A lysine on an exposed strand, its charged tip carried on a long hydrocarbon stem, marked this site on the Sce7726 family protein of Herbaspirillum huttiense. The starting binder was an 88-residue minibinder. All structures were predicted, and the effects on binding were computed from them rather than measured.

Target sequence: MNDVQIREALKRFLHAKSNKPRMLIEELRIHNGNSIADVVGIYSFMHGYEIKGEKDKVSRLQRQSHYYSKTFPAVTLVTTSNHLSWALANLPSCWGLLIAEKNSAADIVFKYARKAGHNRDFSQNLALSMLWKDELTNLAKKYLVPLNQKDSREAIANKLAPILKKRDTAAHLAEIIFERYKSSSTI

Starting binder: NEEEDQEWLDKVLAGLIQAYADDPDVSEVPESAKEALREKRATLSPDRFIKLTNKLRVLIYKANLAGRIPDKLASNTFDFIDKLVAGL

Backbone model:
Amino acid sequence: MNDVQIREALKRFLHAKSNKPRMLIEELRIHNGNSIADVVGIYSFMHGYEIKGEKDKVSRLQRQSHYYSKTFPAVTLVTTSNHLSWALANLPSCWGLLIAEKNSAADIVFKYARKAGHNRDFSQNLALSMLWKDELTNLAKKYLVPLNQKDSREAIANKLAPILKKRDTAAHLAEIIFERYKSSSTI
Amino acid sequence: NEEEDQEWLDKVLAGLIQAYADDPDVSEVPESAKEALREKRATLSPDRFIKLTNKLRVLIYKANLAGRIPDKLASNTFDFIDKLVAGL
Repeated sequence: MNDVQIREALKRFLHAKSNKPRMLIEELRIHNGNSIADVVGIYSFMHGYEIKGEKDKVSRLQRQSHYYSKTFPAVTLVTTSNHLSWALANLPSCWGLLIAEKNSAADIVFKYARKAGHNRDFSQNLALSMLWKDELTNLAKKYLVPLNQKDSREAIANKLAPILKKRDTAAHLAEIIFERYKSSSTI
Repeated sequence: NEEEDQEWLDKVLAGLIQAYADDPDVSEVPESAKEALREKRATLSPDRFIKLTNKLRVLIYKANLAGRIPDKLASNTFDFIDKLVAGL
């Protein structure tokens, strides 16, 4: 079972749940474009889903987990049962663990080994850095934050973060990213 | 210590399997399992408790996949463990 198969099944699974996302986004650029999130669910907040297939190396996840944990209020690893013990031992305890299995009909089904908790490592500054400069500028204007024309995206994010609660930052990010992709998305 | 951990793990898992044998519609975590988990939470360091309950999660997951524990009981036991770990 490879990552492509798991990804396609995950999208169906998430849309079938009663608490389904408003939108699923694939390959979302984070950390100023230096990292790419496999699947992001837009709910009240964003939920990052990292996907590892059966034959994928999980040792690289420790480095990847830094960027996910800094960016998303909730994170879930989606993988296969052969990686379950490693994930429990090596990933933050707040990460959800969702395991892909094949049923008797060879369909891919999912079982939780752990639900995602609140991510204490969430960083407002790094999360805001996923926004385009015009998105950051509009948010700063809404909060009456004075801006210089030369301010970088990072400078704007650093001005915004101290005046926003973490919950409000997370909610704004979910709404702004939803609006970014709404015009280009197909149902 | 490792033998004691394994005996504890086996006892908790057997209790969950027995609860299913007693009631095919069981969903609630048995009070005996809750008490066993609370006792370890109170007596072990946070790291030791997390490691012990990670082993239990693997055993419960495998038992559920094999049909020895129903989905709702497994999910509710994971949720209970999650709450205890979150309080560390």

The binder's third and fourth helices faced the site. Its Asn64 and Asp71 met that lysine, target Lys111, while its Tyr61 lay across target Leu84, Ile99 and Lys111 and hydrogen-bonded to Glu101. Binder Asn54 and Arg57 rested on target Leu88, and Phe78 on Tyr112 and Ala113.

For the first swap, Asn64Glu, the model expected binding to fall sharply. The binder's asparagine had hydrogen-bonded to target Lys111. Glutamate might have paired with the lysine, but no reliable complex emerged, perhaps because target Glu101 lay nearby with the same charge.

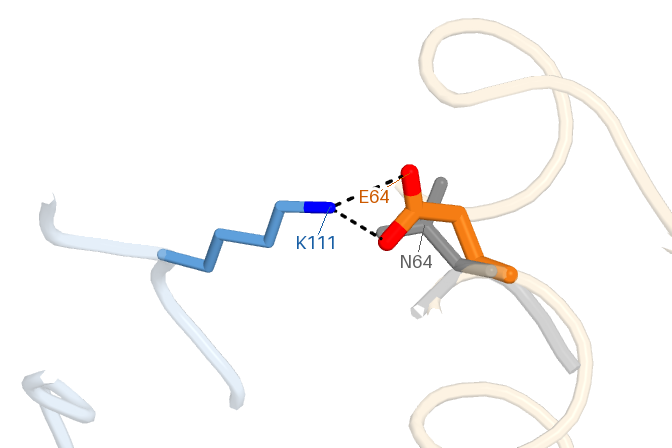
Asn64Glu beside target Lys111, with the old side chain gray, the new one orange and the target's residues blue. Only one of the repeated predictions is pictured each time, with dashes for its possible hydrogen bonds; a bond that most other predictions lack is treated as absent in the text.

Asp79Leu was likely detrimental to binding, relative to the running best. The aspartate had formed a salt bridge with target Lys115, which leucine could not replace, and the binder's placement became uncertain.

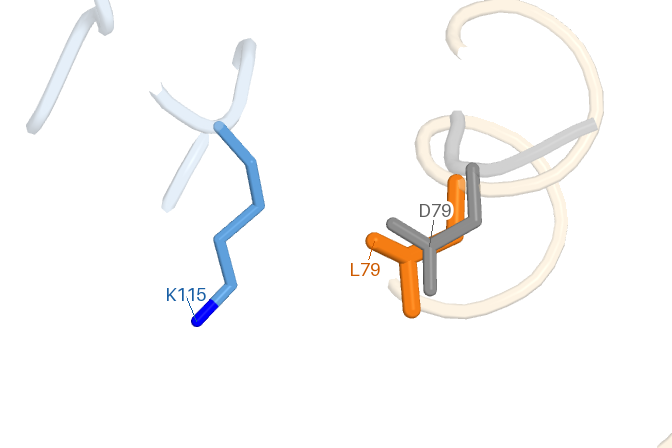
Asp79Leu near target Lys115.

Val58Lys, Tyr61Leu and Asp82Glu together made the binder stick much less tightly in the prediction, with no dependable pose. Lysine put a charge where valine had grazed target Leu84, Ser85 and Leu88, leucine removed the hydrogen bond to Glu101, and glutamate lengthened a side chain at the fringe of Arg114 and Lys115. Their effects could not be separated.

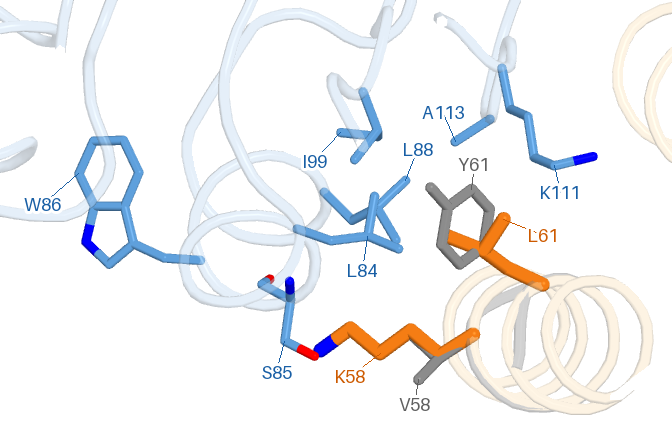
Tyr61Leu and Val58Lys laid onto the earlier pose, near target Leu84, Leu88, Ile99 and Lys111.

With Leu44Gly, the model expected binding to rise. Neither residue at this loop position kept a steady hold on the target. Elsewhere, binder Tyr61 gained Ala113 and Leu65 gained Lys111, while Phe78 left Tyr112. A more flexible loop may have let the helices resettle, though the contacts offered no direct explanation. This became the running best.

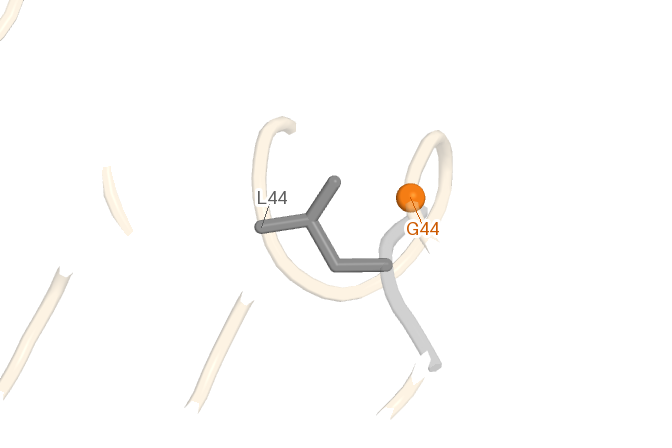
Leu44Gly, with no target residue close enough to be drawn.

The next step, Asn64Trp, was likely to be strongly detrimental. It exchanged the small amide bonded to target Lys111 for a bulky indole, and the model could not settle on a complex. With binder Tyr61 and Leu65 as neighbours, the ring may have lacked room.

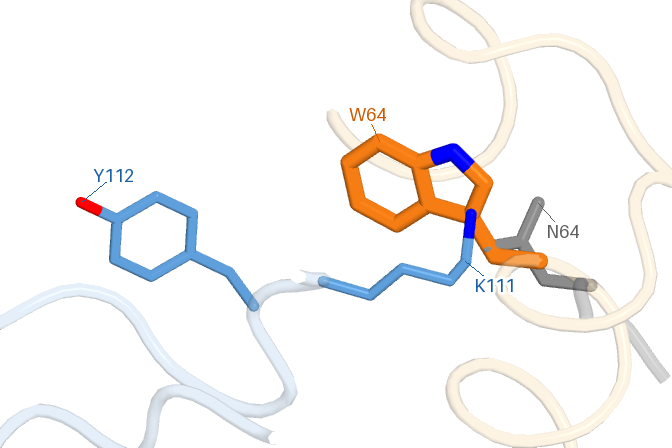
Asn64Trp laid onto the earlier pose, beside target Lys111 and Tyr112.

Put simply, Val58Arg, Tyr61Arg, Leu65Met and Asp71Glu made the predicted grip far weaker. The original residues had covered target Leu84, Ile99, Glu101, Ala113 and Lys111, with Asp71 supplying a salt bridge to the lysine. No credible pose remained. Bringing arginines to a largely nonpolar patch beside a lysine was a plausible cause, but no swap was tested alone.

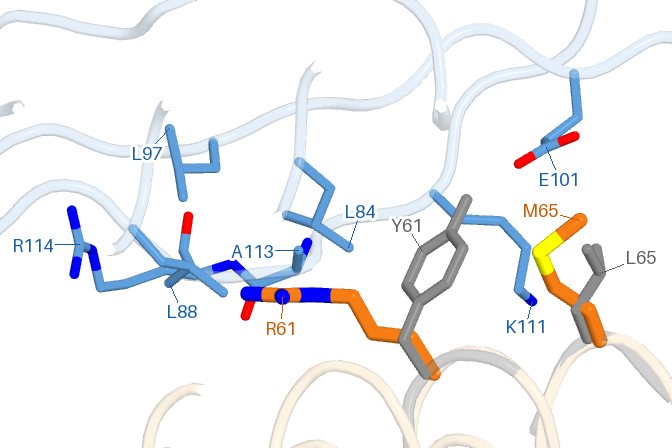
Tyr61Arg and Leu65Met laid onto the earlier pose, near target Leu84, Glu101, Lys111 and Ala113.

For Asn54Trp, expected binding fell steeply. The asparagine had leaned on target Leu88 and hydrogen-bonded to its backbone. Tryptophan gave no trustworthy complex, suggesting that this edge of the site suited a compact side chain.

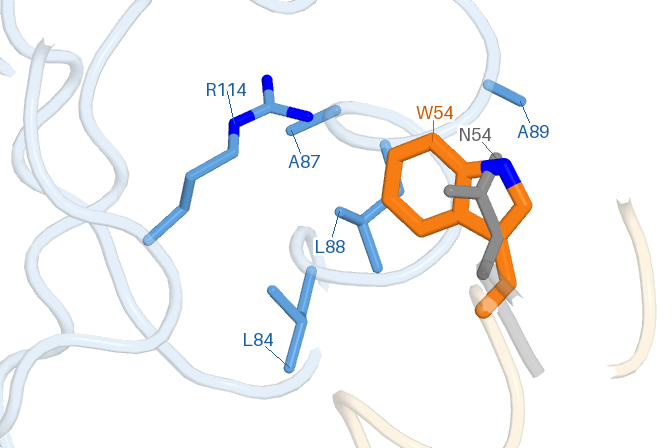
Asn54Trp laid onto the earlier pose, near target Ala87, Leu88 and Ala89.

Val58Ile, Tyr61Val and Ser75Asp were likely, as a set, to be highly beneficial. Isoleucine extended the contact at 58 from target Leu84 to Ser85 and Leu88. Valine gave up the hydrogen bond to Glu101 but still touched Leu84, Ile99, Lys111 and Ala113. Aspartate traded serine's hydrogen bond to Lys115 for a salt bridge with Lys111.

Binder Asp71 also gained a backbone hydrogen bond to Lys111, while Asn54 and Asn64 lost their hydrogen bonds and Arg57 slipped off Arg114. Closer nonpolar fit and added charge pairing may both have helped. All three swaps were carried forward.

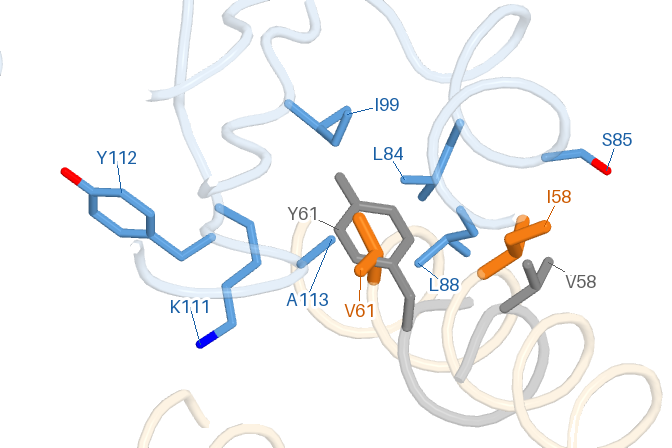
Tyr61Val and Val58Ile against target Leu84, Ser85, Leu88, Ile99, Lys111 and Ala113.

Leu65Ser made the modelled binder stick much less tightly. Leucine had by now spread over target Ile99, Glu101, Val109, Phe110 and Lys111, whereas serine offered only a hydrogen bond to Glu101. Binder Val61 also lost Ile99 and Ala113. Small gains elsewhere apparently could not make up for leaving this patch uncovered.

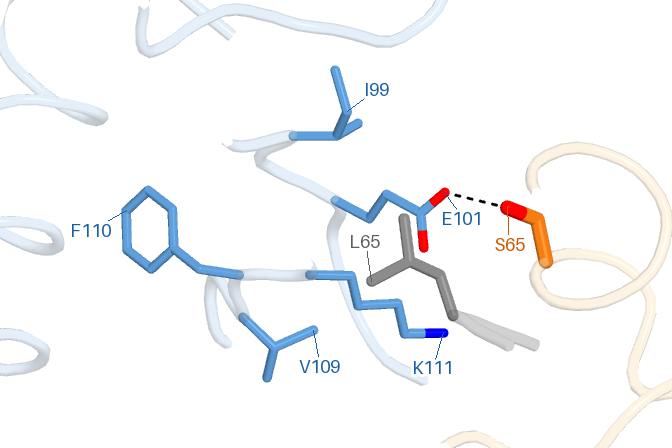
Leu65Ser facing target Ile99, Glu101, Val109, Phe110 and Lys111.

For Asp25Gly, Asn64Trp, Leu65Ser and Asp79Tyr together, the model expected binding to rise. Where asparagine had touched only target Lys111, tryptophan covered Glu101, Val109, Phe110 and Lys111, much of the leucine's former ground. Serine hydrogen-bonded to Glu101. Positions 25 and 79 had no steady contact before or after, Asp79 having already lost its salt bridge.

Trp64 and Ser65 had each scored poorly alone. Here serine, along with the earlier Val61, plausibly made room for the ring, which in turn filled the gap that serine left. The other two swaps could also have contributed, and all four entered the running best.

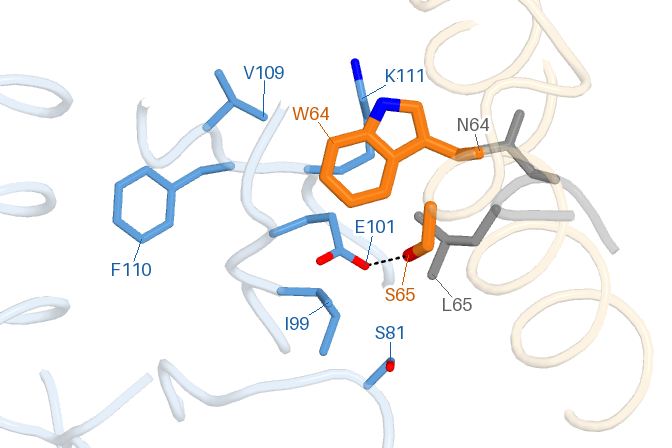
Leu65Ser and Asn64Trp, with the old binder laid onto the new pose, near target Glu101, Val109, Phe110 and Lys111.

Arg57Lys, Ile58Val and Asp71Pro were likely very harmful to binding, and left no convincing pose. Arginine had lain against target Leu88 and Arg114 and hydrogen-bonded to the Ala113 backbone, an arrangement lysine might not reproduce. Valine shortened the side chain facing Leu84, Ser85 and Leu88. Proline removed a salt bridge to Lys111 and may have strained the helix.

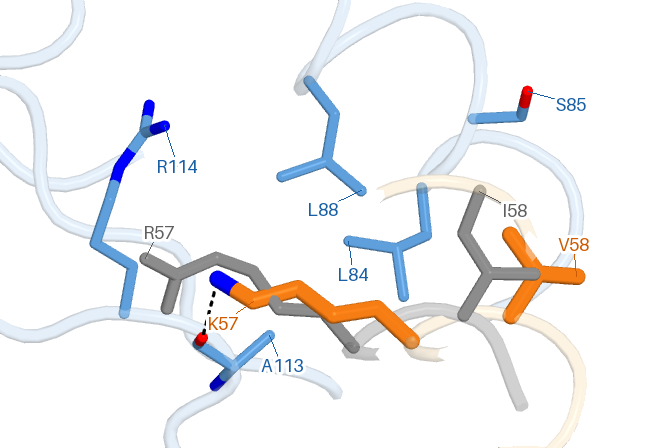
Arg57Lys and Ile58Val near target Leu84, Ser85, Leu88, Ala113 and Arg114.

Asn54Tyr, Trp64Gln and Phe78Arg loosened the predicted hold severely, and the binder could not be placed with confidence. A large ring again replaced the asparagine at target Leu88, while polar side chains replaced the rings covering the strands from Val109 to Ala113. Arginine also brought positive charge toward Lys111. Any of these could have mattered.

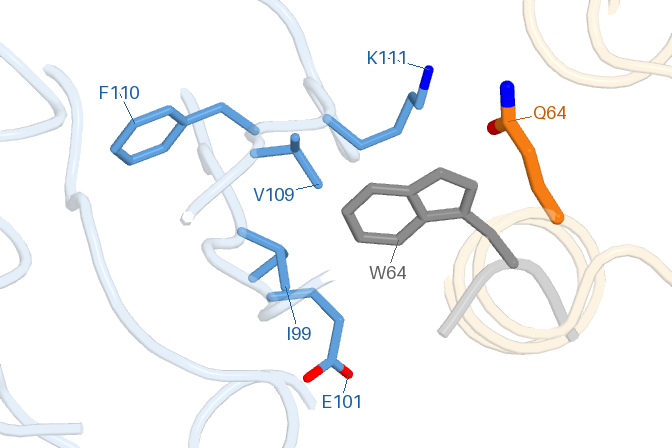
Trp64Gln laid onto the earlier pose, near target Glu101, Val109, Phe110 and Lys111.

With Ile58Val, Trp64Ser and Asp75Ser, the model expected a large fall in binding. Valine kept only target Leu84. Ser64 hydrogen-bonded to Lys111 but abandoned Glu101, Val109 and Phe110, and Ser75 lost the salt bridge and made no lasting contact. Binder Val61 also withdrew from Ser81 and Ile99. The interface had thinned in several places at once.

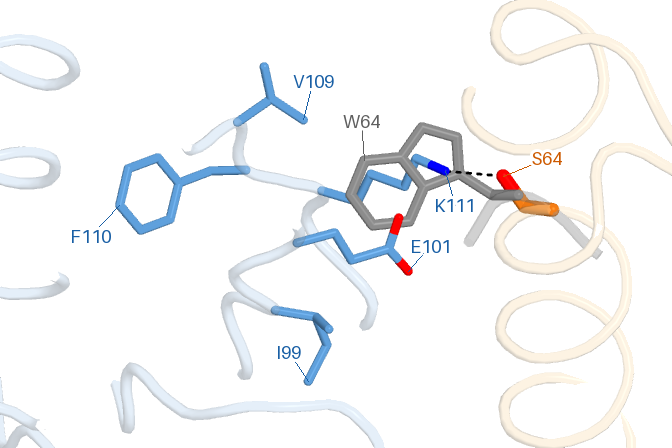
Trp64Ser facing target Glu101, Val109, Phe110 and Lys111.

Arg57Lys, Asp71Glu and Asp82Asn were likely to be markedly detrimental, conservative though each looked. The old residues had bonded to the target's Ala113 backbone, Lys111 side chain and Lys115 backbone, respectively. The variant had no reliable pose, hinting that length and geometry mattered as well as charge.

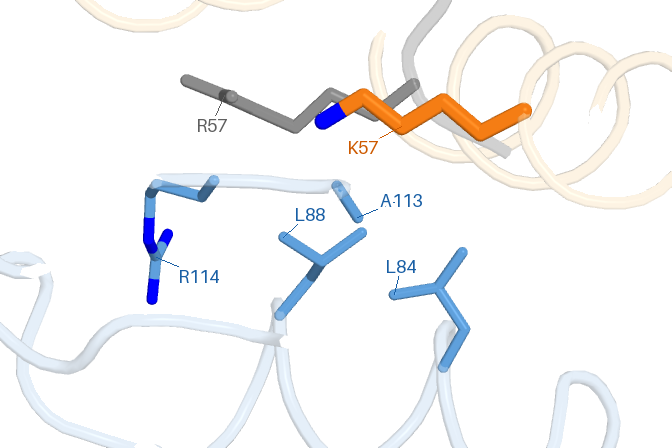
Arg57Lys near target Leu88, Ala113 and Arg114.

Put simply, Arg57Gln, Asp71Tyr and Asp75Gly made the binder stick far less tightly in the model. The step removed both aspartates paired with target Lys111, along with the arginine bonded to the Ala113 backbone. No secure complex formed, consistent with a reliance on these polar anchors as a group.

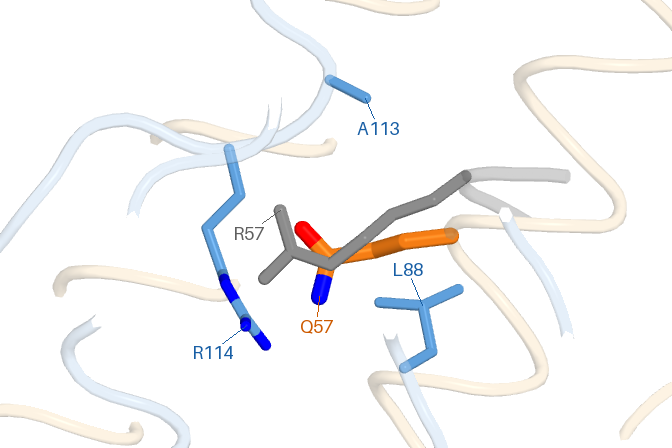
Arg57Gln laid onto the earlier pose, near target Leu88, Ala113 and Arg114.

For Val61Trp, predicted binding dropped sharply. Tryptophan kept valine's contacts with target Ser81, Leu84 and Ile99, added Lys111 and Ala113, and hydrogen-bonded to Glu101. Its neighbours, however, lost ground: binder Ile58 left Leu84, Trp64 left Val109 and Phe110, and Arg57 sat close to the like charge of Arg114. The larger ring seemed to gain its contacts by disturbing theirs.

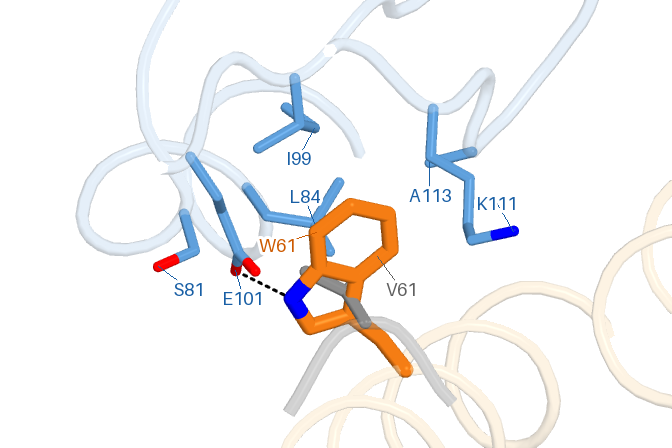
Val61Trp among target Ser81, Leu84, Ile99, Glu101, Lys111 and Ala113.

The best design overall was therefore the one from the tenth step, carrying Asp25Gly, Leu44Gly, Val58Ile, Tyr61Val, Asn64Trp, Leu65Ser, Ser75Asp and Asp79Tyr. It was predicted to bind far better than the start, with a confidently modelled interface.

Final binder: NEEEDQEWLDKVLAGLIQAYADDPGVSEVPESAKEALREKRATGSPDRFIKLTNKLRILIVKAWSAGRIPDKLADNTFYFIDKLVAGL

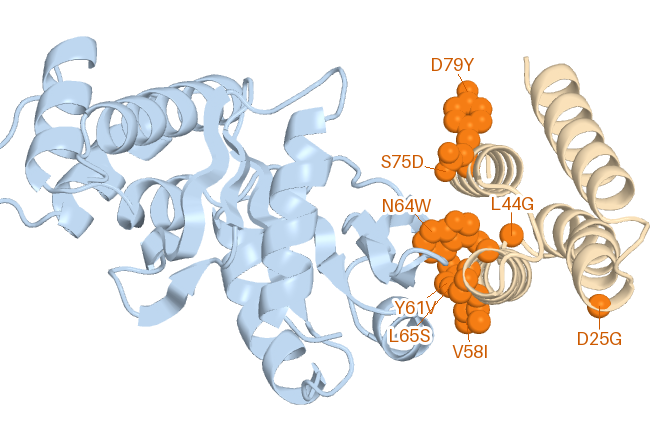
The whole final complex, with the target pale blue, the binder pale orange and the side chains that differ from the start as orange spheres.

The predictions favored a binder that surrounded target Lys111, with aspartates at 71 and 75 meeting its charge and Trp64, Ala74 and Phe78 against it. They favored branched nonpolar residues, Ile58 and Val61, over the patch formed by target Leu84, Leu88 and Ile99. Target Val109 and Phe110 were best kept covered, either by Leu65 or by Trp64 with a small serine beside it bonding to Glu101. Toward the edges, the favored designs kept a compact Asn54, with Arg57 and Asp82 bonded to the target's backbone.

The predictions disfavored large rings at 54, glutamate at 64, and tryptophan at 61 alongside Trp64. Variants that put positive charge at 58 or 61, or replaced Arg57 or Asp71, also fared badly, though always in company with other swaps. Above all, positions 61, 64 and 65 appeared to share one space, so their sizes were best chosen together.